Designing a minibinder against Desulfuromonadales cytochrome c

Our target was cytochrome c from Desulfuromonadales: MNKSILFFSLFFLLAVQGQANEAPSLSLGKTLFESTELGSKGKSCQTCHSQGKGLDMIGDFNDEELKDIINACLRDALGGKLISVESQEMVALLAYVRKFQKR

We began with this 85-residue minibinder: SVQETRRRIAKWLLKVLLQFSEDNGAPQKVLDAVKKLIKFLEGIKEDSDEKDRQFKELLEKEYEEIKDDMSEDAKMIMAVVARFA

The predicted pose of the binder on its target:
């Protein structure tokens, strides 16, 4: 029991260090996209965008526009707080959401 | 322009709402209202304060007519549309 947990924890620590200096974390983005804790309504981004529905059409938005959209969804749909457009969390959400775009 | 960007975002959000509503079996009156809002935005060819005001009025009118037939999740999407209207 405890040896598997220790090995997993060590691996997690190494992965976190690497992400600080590299591409945005898709695993963090997925976690945030599915999280029901970002707002006050017990809902998540996935509630309305299950399987990425509607996200195939976002290719016409630049990163700044899409970050504003993400914050509007956080505040006005989920009842949460805006997050900094420069934060690790916003960058991760943006990267995850873009995985669904087709154009 | 900022106005054009907001219209593009609102139109996209309405398309998300339409797909969500269709997938969840929303009544035809809901689908028709959302399609009307999309069509109105598609008819705007250049920035116009009058057209933006007319869109806000149409959005409010259509929402009042359909809100009792919308799921809570659909209303969440509509709240975001209103932010960009």
């Amino acid at each position: 029991m405890n040896k598997s947990i220790l090995f997993f924890s060590l691996f997690f620590l190494l992965a976190v260090q690497g992400q600080a200096n590299e591409a945005p974390s898709l695993s963090l983005g997925k976690t945030l996209f599915e999280s029901t804790e970002l707002g006050s309504k017990g809902k998540s981004c996935q509630t309305c965008h299950s399987q990425g529905k509607g996200l195939d059409m976002i290719g016409d938005f630049n990163d700044e526009e899409l970050k504003d959209i993400i914050n509007a969804c956080l505040r006005d749909a989920l009842g949460g707080k805006l997050i900094s457009v420069e934060s690790q969390e916003m960058v991760a959400l943006l990267a995850y959401v873009r995985k669904f775009q087709k154009r | 322009s900022v106005q054009e960007t907001r219209r593009r975002i609102a139109k996209w959000l309405l398309k998300v709402l339409l797909q969500f509503s269709e997938d969840n079996g929303a009544p035809q009156k809901v689908l028709d209202a959302v399609k009307k809002l999309i069509k109105f935005l598609e008819g705007i060819k250049e920035d116009s304060d009058e057209k933006d005001r007319q869109f806000k009025e149409l959005l409010e009118k259509e929402y009042e007519e359909i809100k009792d037939d919308m799921s809570e999740d659909a209303k969440m999407i509509m709240a975001v549309v209103a932010r960009f209207a």

None of these binders was made or tested; every structure and every effect on binding was computed.

The site had two parts. Binder helix 1 lay along a target loop running from Lys53 to Phe61, and also reached the target's Cys48, His49, Glu65 and Ile69. Binder helix 4 met the target's Lys43 and Cys48 and a helical stretch from Ala72 to Ala77. Each mutant was built on, and compared with, the best design so far, which we'll call the template.

1. Applied to this binder, Lys15Leu/Phe20Gly was predicted to be detrimental to binding. Both positions were on helix 1. Leu15 rested against the target's Met57, as the lysine had, but Gly20 gave up the phenylalanine's contact with target Cys48. Binder Gln19 picked up target Lys53. Losing the ring and putting a flexible glycine in a helix were plausible costs, although the two mutations were not separated.

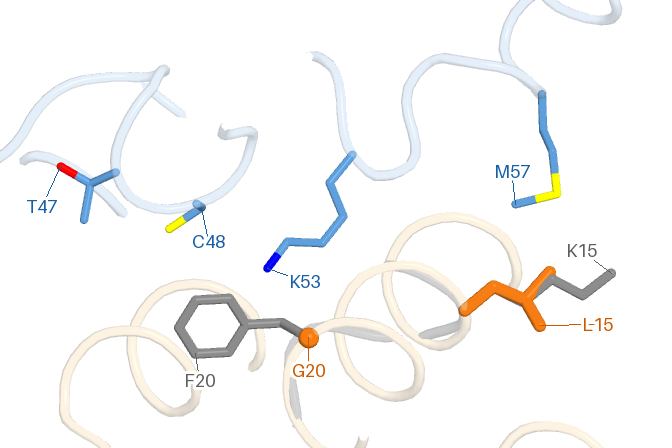
Lys15Leu/Phe20Gly near target Cys48, Lys53 and Met57, with old side chains in gray, new ones in orange and target residues in blue. Only one of the repeated predictions is pictured each time, with dashes for its possible hydrogen bonds; the text follows the consensus of the predictions, so the two can differ.

2. With Phe20Leu/Ile77Phe/Phe84Leu, the binder's predicted affinity fell sharply. Leu20 lay against target Lys53 instead of Cys48. On helix 4, Phe77 kept target Cys48 and added His49, while Leu84 had no stable contact. Target Ala72 lost both the ring at 84 and binder Val80, which may have outweighed new contacts around Cys48.

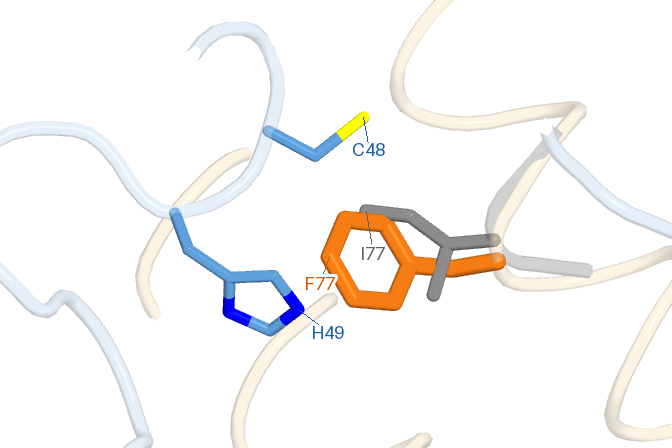
Ile77Phe beside target Cys48 and His49.

3. Thr5Arg/Phe20Tyr/Met76Gly was expected to weaken binding greatly. Arg5, early in helix 1, still touched target Glu65 but lost threonine's hydrogen bond, and binder Arg8 left target Phe61. Tyr20 stayed on target Cys48. The binder's Met76 had covered target Lys43 and Ala77, and glycine left that surface nearly bare, one likely contributor.

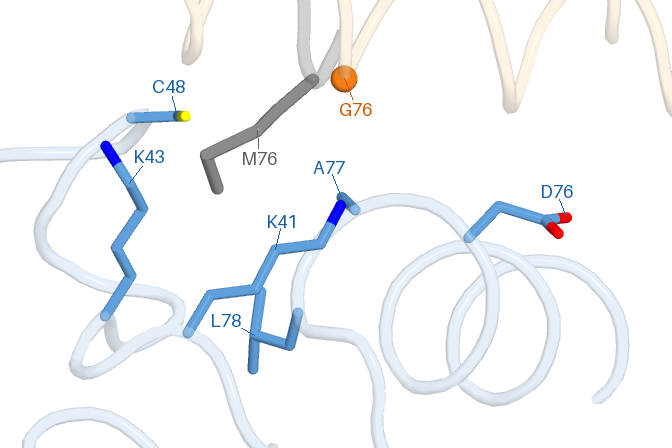
Met76Gly with target Lys43, Asp76 and Ala77.

4. On its own, Val16Ile was predicted to be detrimental to binding. Isoleucine touched the same target residues as valine, His49 and Gly54, but the binder's Trp12 and Lys15 both lost target Met57. Perhaps the extra carbon nudged helix 1 away from the loop.

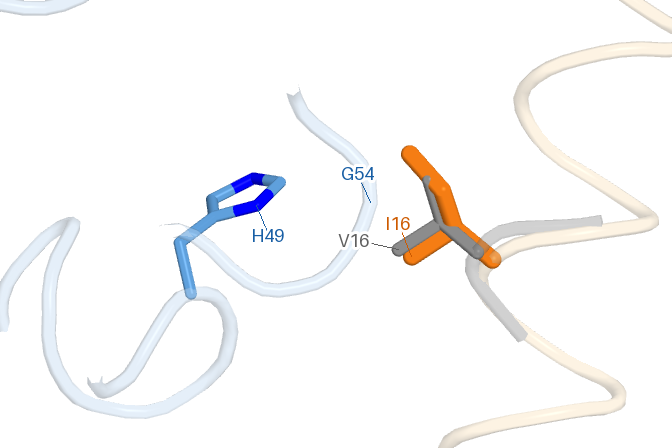
Val16Ile next to target His49 and Gly54.

5. When the binder carried Ile9Trp/Arg83Glu, its computed affinity dropped steeply. Trp9 kept isoleucine's partners, target Phe61 and Ile69, and spread onto the acidic Glu65 and Asp68, possibly crowding them. Near the end of helix 4, Glu83 reversed the charge pattern: it formed a salt bridge with target Arg75 but now faced a like charge in Asp76. Either mutation could have been responsible.

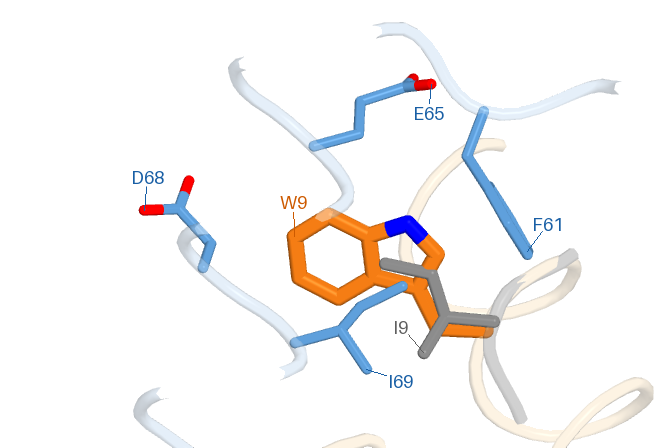
Ile9Trp among target Phe61, Glu65, Asp68 and Ile69.

6. Trp12Tyr was expected to improve binding. Tyrosine preserved the hydrogen bond to the backbone of target Gly54 and the packing against Met57, Ile58 and Phe61, while giving up His49, Leu55 and Ile69. The smaller ring may have fitted the loop more comfortably, though the contacts alone did not explain the gain. This mutant became the template.

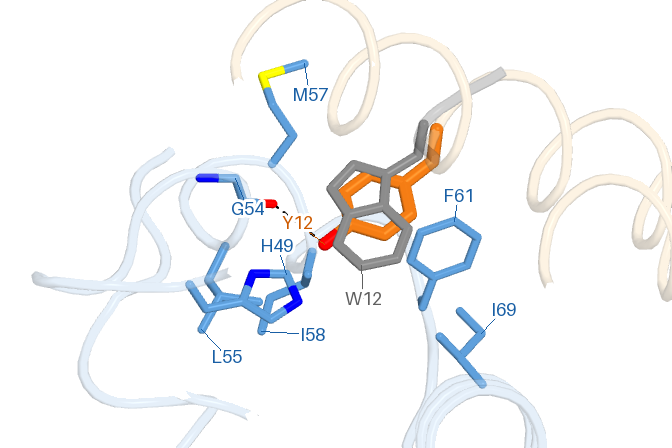
Trp12Tyr against target Gly54, Met57, Ile58 and Phe61.

7. In this template, Arg8Tyr was predicted to be highly detrimental to binding. Arginine had hydrogen-bonded to the backbone of target Asp60, leaned on Phe61 and formed a salt bridge with Glu65. Tyrosine still reached Asp60 and Phe61, but the salt bridge was gone, suggesting that this acidic patch favored a positive charge.

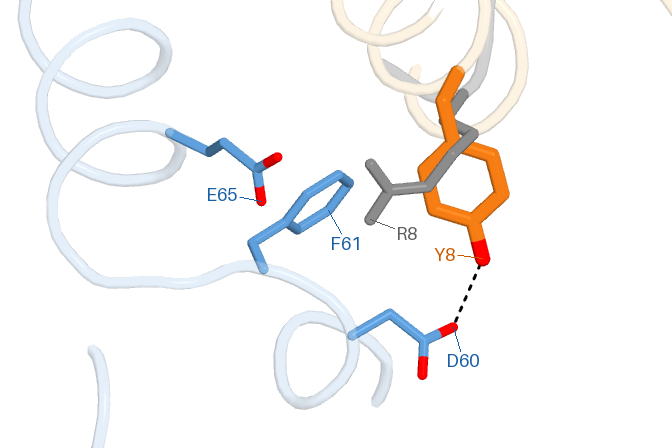
Arg8Tyr with target Asp60, Phe61 and Glu65.

8. With Arg8Lys/Asp73Glu/Ile77Val in place, predicted affinity fell. Lys8 reproduced arginine's interactions. On helix 4, Glu73 kept the salt bridge to target Lys43 and added Thr47, while Val77, like the isoleucine in this model, only grazed target Cys48. The contacts offered no clear reason why these conservative changes did worse.

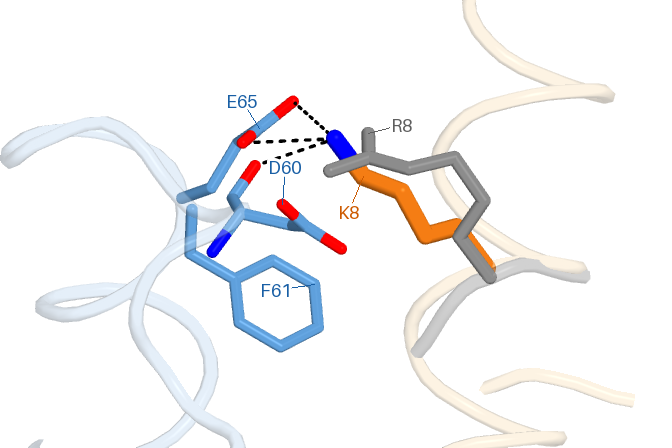
Arg8Lys with target Asp60, Phe61 and Glu65.

9. Tyr12Thr was expected to weaken binding substantially. Threonine kept only target Phe61, losing Met57, Ile58 and the hydrogen bond to Gly54, although binder Phe84 gained target Ile69. Going from tryptophan to tyrosine had helped, but threonine was apparently too short to reach across the loop.

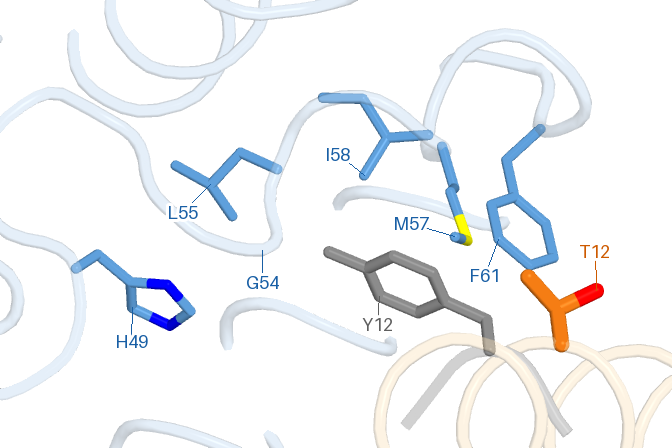
Tyr12Thr beside target Gly54, Met57, Ile58 and Phe61.

10. Applied together, Ala10Lys/Gln19Glu/Asn24His was predicted to be beneficial for binding. Helix 1 positions 10 and 24 had no lasting target contact before or after. Gln19 had skimmed the target loop, and Glu19 sat near a like charge, target Asp56. Binder Tyr12 gained target Ile69, but otherwise the contacts left the improvement unexplained. All three mutations passed into the template.

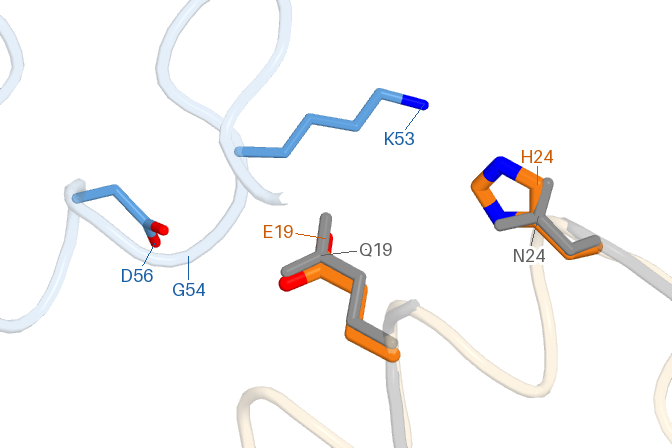
Gln19Glu and Asn24His near target Lys53, Gly54 and Asp56.

11. Given Asp73Tyr/Ala79His, the binder's modelled affinity fell a long way. Tyr73 hydrogen-bonded to target Lys43 and lay against it and Thr47, but could not replace aspartate's salt bridge. Further along helix 4, His79 only brushed target Asp76, as alanine had. The lost charge pair seemed the likelier cause.

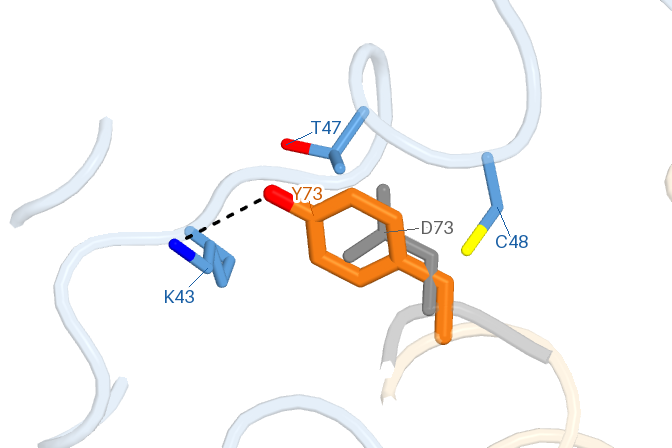
Asp73Tyr with target Lys43, Thr47 and Cys48.

12. Ile9Lys/Met76Phe was expected to weaken binding severely. The complex could not be placed with confidence, so the new contacts were unknown. Binder Ile9 had sat against the nonpolar target Phe61 and Ile69, an awkward setting for a charge. Binder Met76 had fitted against target Lys43 and Ala77, where a rigid ring might adapt less easily.

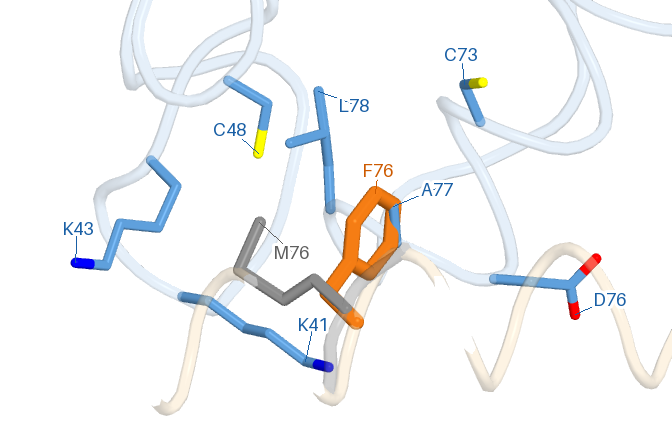
Met76Phe, with the mutant laid onto the earlier design's pose, near target Lys43, Asp76 and Ala77.

13. For this binder, Asp23Glu/Phe84Tyr was predicted to be beneficial for binding. On helix 1, the longer Glu23 kept the salt bridge to target Lys53 and also packed against it. On helix 4, Tyr84 stayed on target Ala72 and added hydrogen bonds to the side chain and backbone of Asp68. Binder Tyr12 let go of target Ile69. Each mutation extended an existing interaction, so either may have helped, and both joined the template.

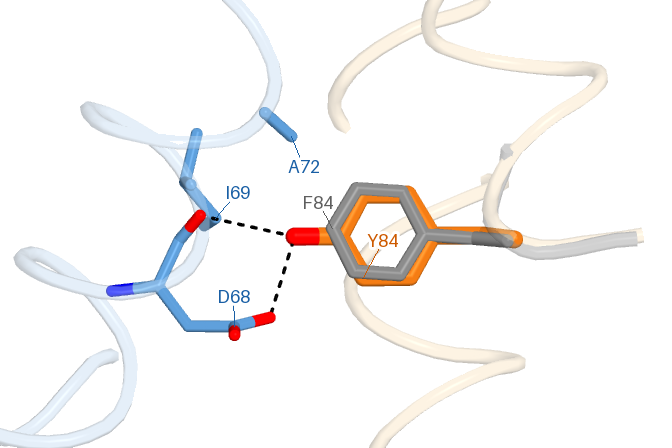
Phe84Tyr with target Asp68, Ile69 and Ala72.

14. With Arg83Lys, computed affinity held about steady. Lysine lost the salt bridge to target Asp76 but still lay against that residue, added Ala72 and remained near the positive Arg75. The bridge may have been worth little, or the new packing may have offset its loss. The template kept arginine.

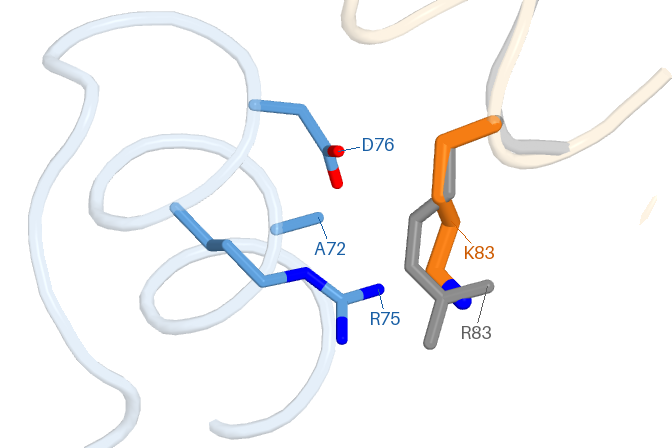
Arg83Lys among target Ala72, Arg75 and Asp76.

15. Phe20Arg/Met76Leu/Val80Met was expected to weaken binding considerably. Arg20 exchanged packing on target Cys48 for hydrogen bonds to the backbones of Cys48 and Lys53. On helix 4, Leu76 lost target Lys43, Met80 lost target Ala77, and binder Ile77 came off target Cys48. Binder Thr5 regained its hydrogen bond to target Glu65, but the polar gains apparently did not repay the lost packing.

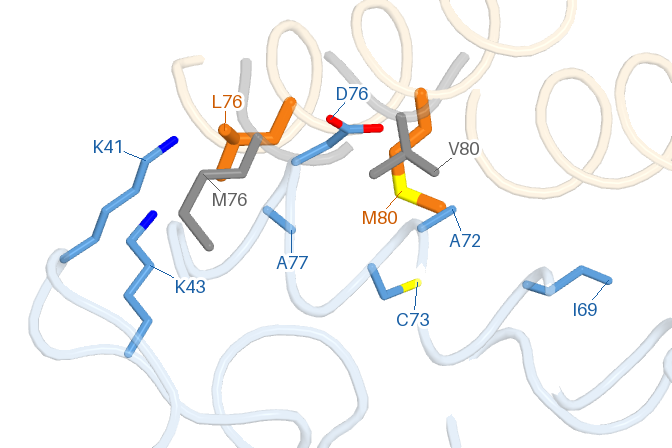
Val80Met and Met76Leu with target Lys43, Ala72, Cys73, Asp76 and Ala77.

16. Applied alone, Tyr84Glu was predicted to be strongly detrimental to binding. Glutamate lost the hydrogen bonds to target Asp68 and scarcely reached Ala72. It probably suffered both from lacking the ring and from bringing a negative charge toward an acidic stretch of the target.

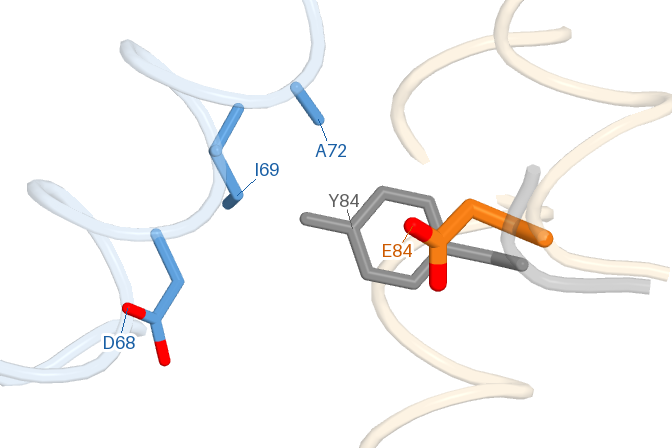
Tyr84Glu near target Asp68, Ile69 and Ala72.

17. When the binder carried Val16Phe/Phe20Tyr/Ile77Phe, its predicted affinity declined. Phe16 spread from target Gly54 onto His49 and Lys53. Tyr20 hardly met target Cys48, and Phe77 moved from Cys48 to His49. Binder Lys15 lost target Met57, as it had with Val16Ile, and binder Glu19 moved away from target Asp56. The added bulk may have displaced helix 1.

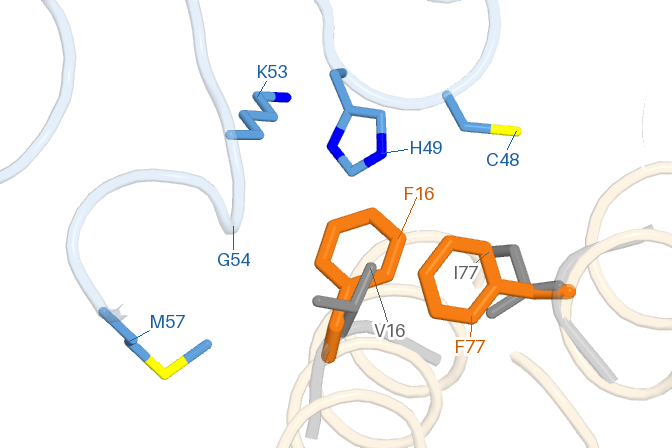
Val16Phe and Ile77Phe with target Cys48, His49, Lys53 and Gly54.

18. Ile9Ala/Phe20Asp/Ile77Val was expected to weaken binding markedly. Ala9 kept target Ile69 but lost Phe61, and neither Asp20 nor Val77 held target Cys48. Asp20 took over the salt bridge to target Lys53 from binder Glu23, and binder Lys15 lost target Met57. New hydrogen bonds, from binder Thr5 to target Glu65 and from binder Tyr84 to the backbone of target Ile69, seemingly could not offset so much lost nonpolar contact.

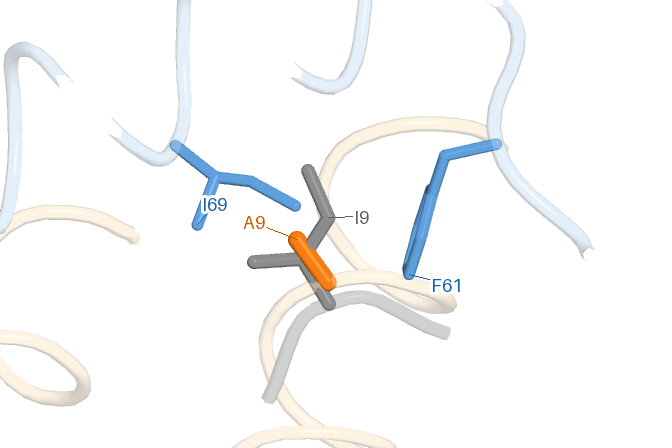
Ile9Ala beside target Phe61 and Ile69.

19. In this template, Tyr84Asp was predicted to be very detrimental to binding. Aspartate made no persistent contact with the target, giving up both Asp68 and Ala72. As with glutamate, a small acidic side chain seemed a poor substitute for a ring tipped with a hydrogen-bond donor.

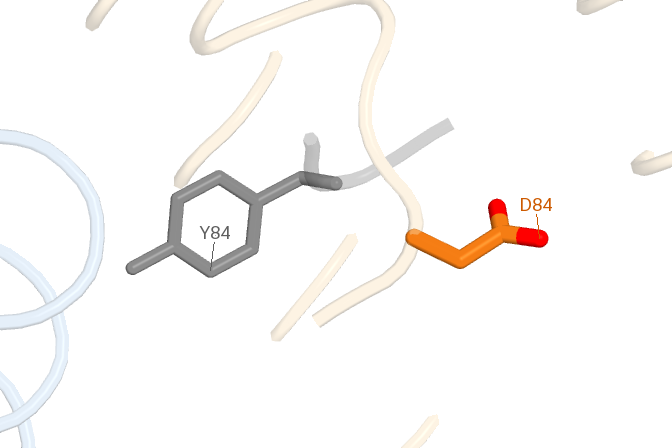
Tyr84Asp, with the old binder laid onto the new pose and no target residue near enough to be drawn.

The best design overall was mutant 13, carrying Ala10Lys/Trp12Tyr/Gln19Glu/Asp23Glu/Asn24His/Phe84Tyr: SVQETRRRIKKYLLKVLLEFSEEHGAPQKVLDAVKKLIKFLEGIKEDSDEKDRQFKELLEKEYEEIKDDMSEDAKMIMAVVARYA

It was predicted to bind far better than the starting design, and its interface was modelled with confidence.

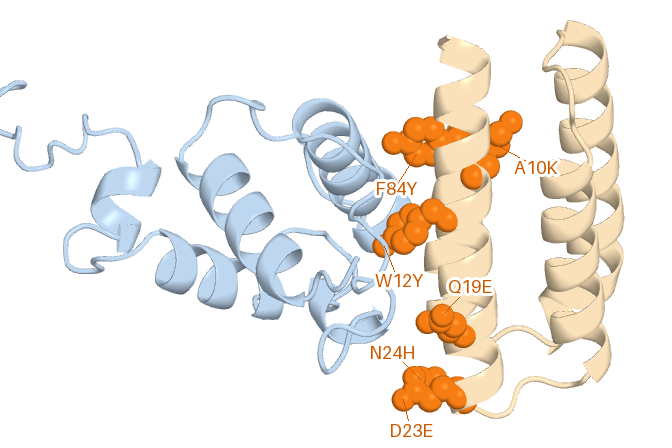
The whole final complex, with the target in pale blue, the binder in pale orange and side chains that differ from the start as orange spheres.

So what did this target want? On binder helix 1, the predictions favored tyrosine at 12, spanning target Met57, Ile58 and Phe61 and bonding to the Gly54 backbone. They favored arginine at 8, facing target Glu65, and a compact valine at 16, against target Gly54. On helix 4, they favored tyrosine at 84 for target Asp68 and Ala72, while position 83 accepted arginine or lysine.

Other preferences were less certain, because they came from combined mutations. These were the binder's Ile9 on target Phe61 and Ile69, its Phe20 and Ile77 on target Cys48, and its Met76 and Val80 around target Ala77. Acidic residues at binder 23 and 73 paired with target Lys53 and Lys43, respectively. Binder Lys10, Glu19 and His24 were favored as a group, without a clear structural reason.

The predictions argued against an acid at binder position 84, a short side chain at 12, extra bulk at 16 and loss of the positive charge at 8. More tentatively, they argued against trading away nonpolar packing for extra polar contacts. How well a side chain fitted appeared to matter more than how much of the target it touched.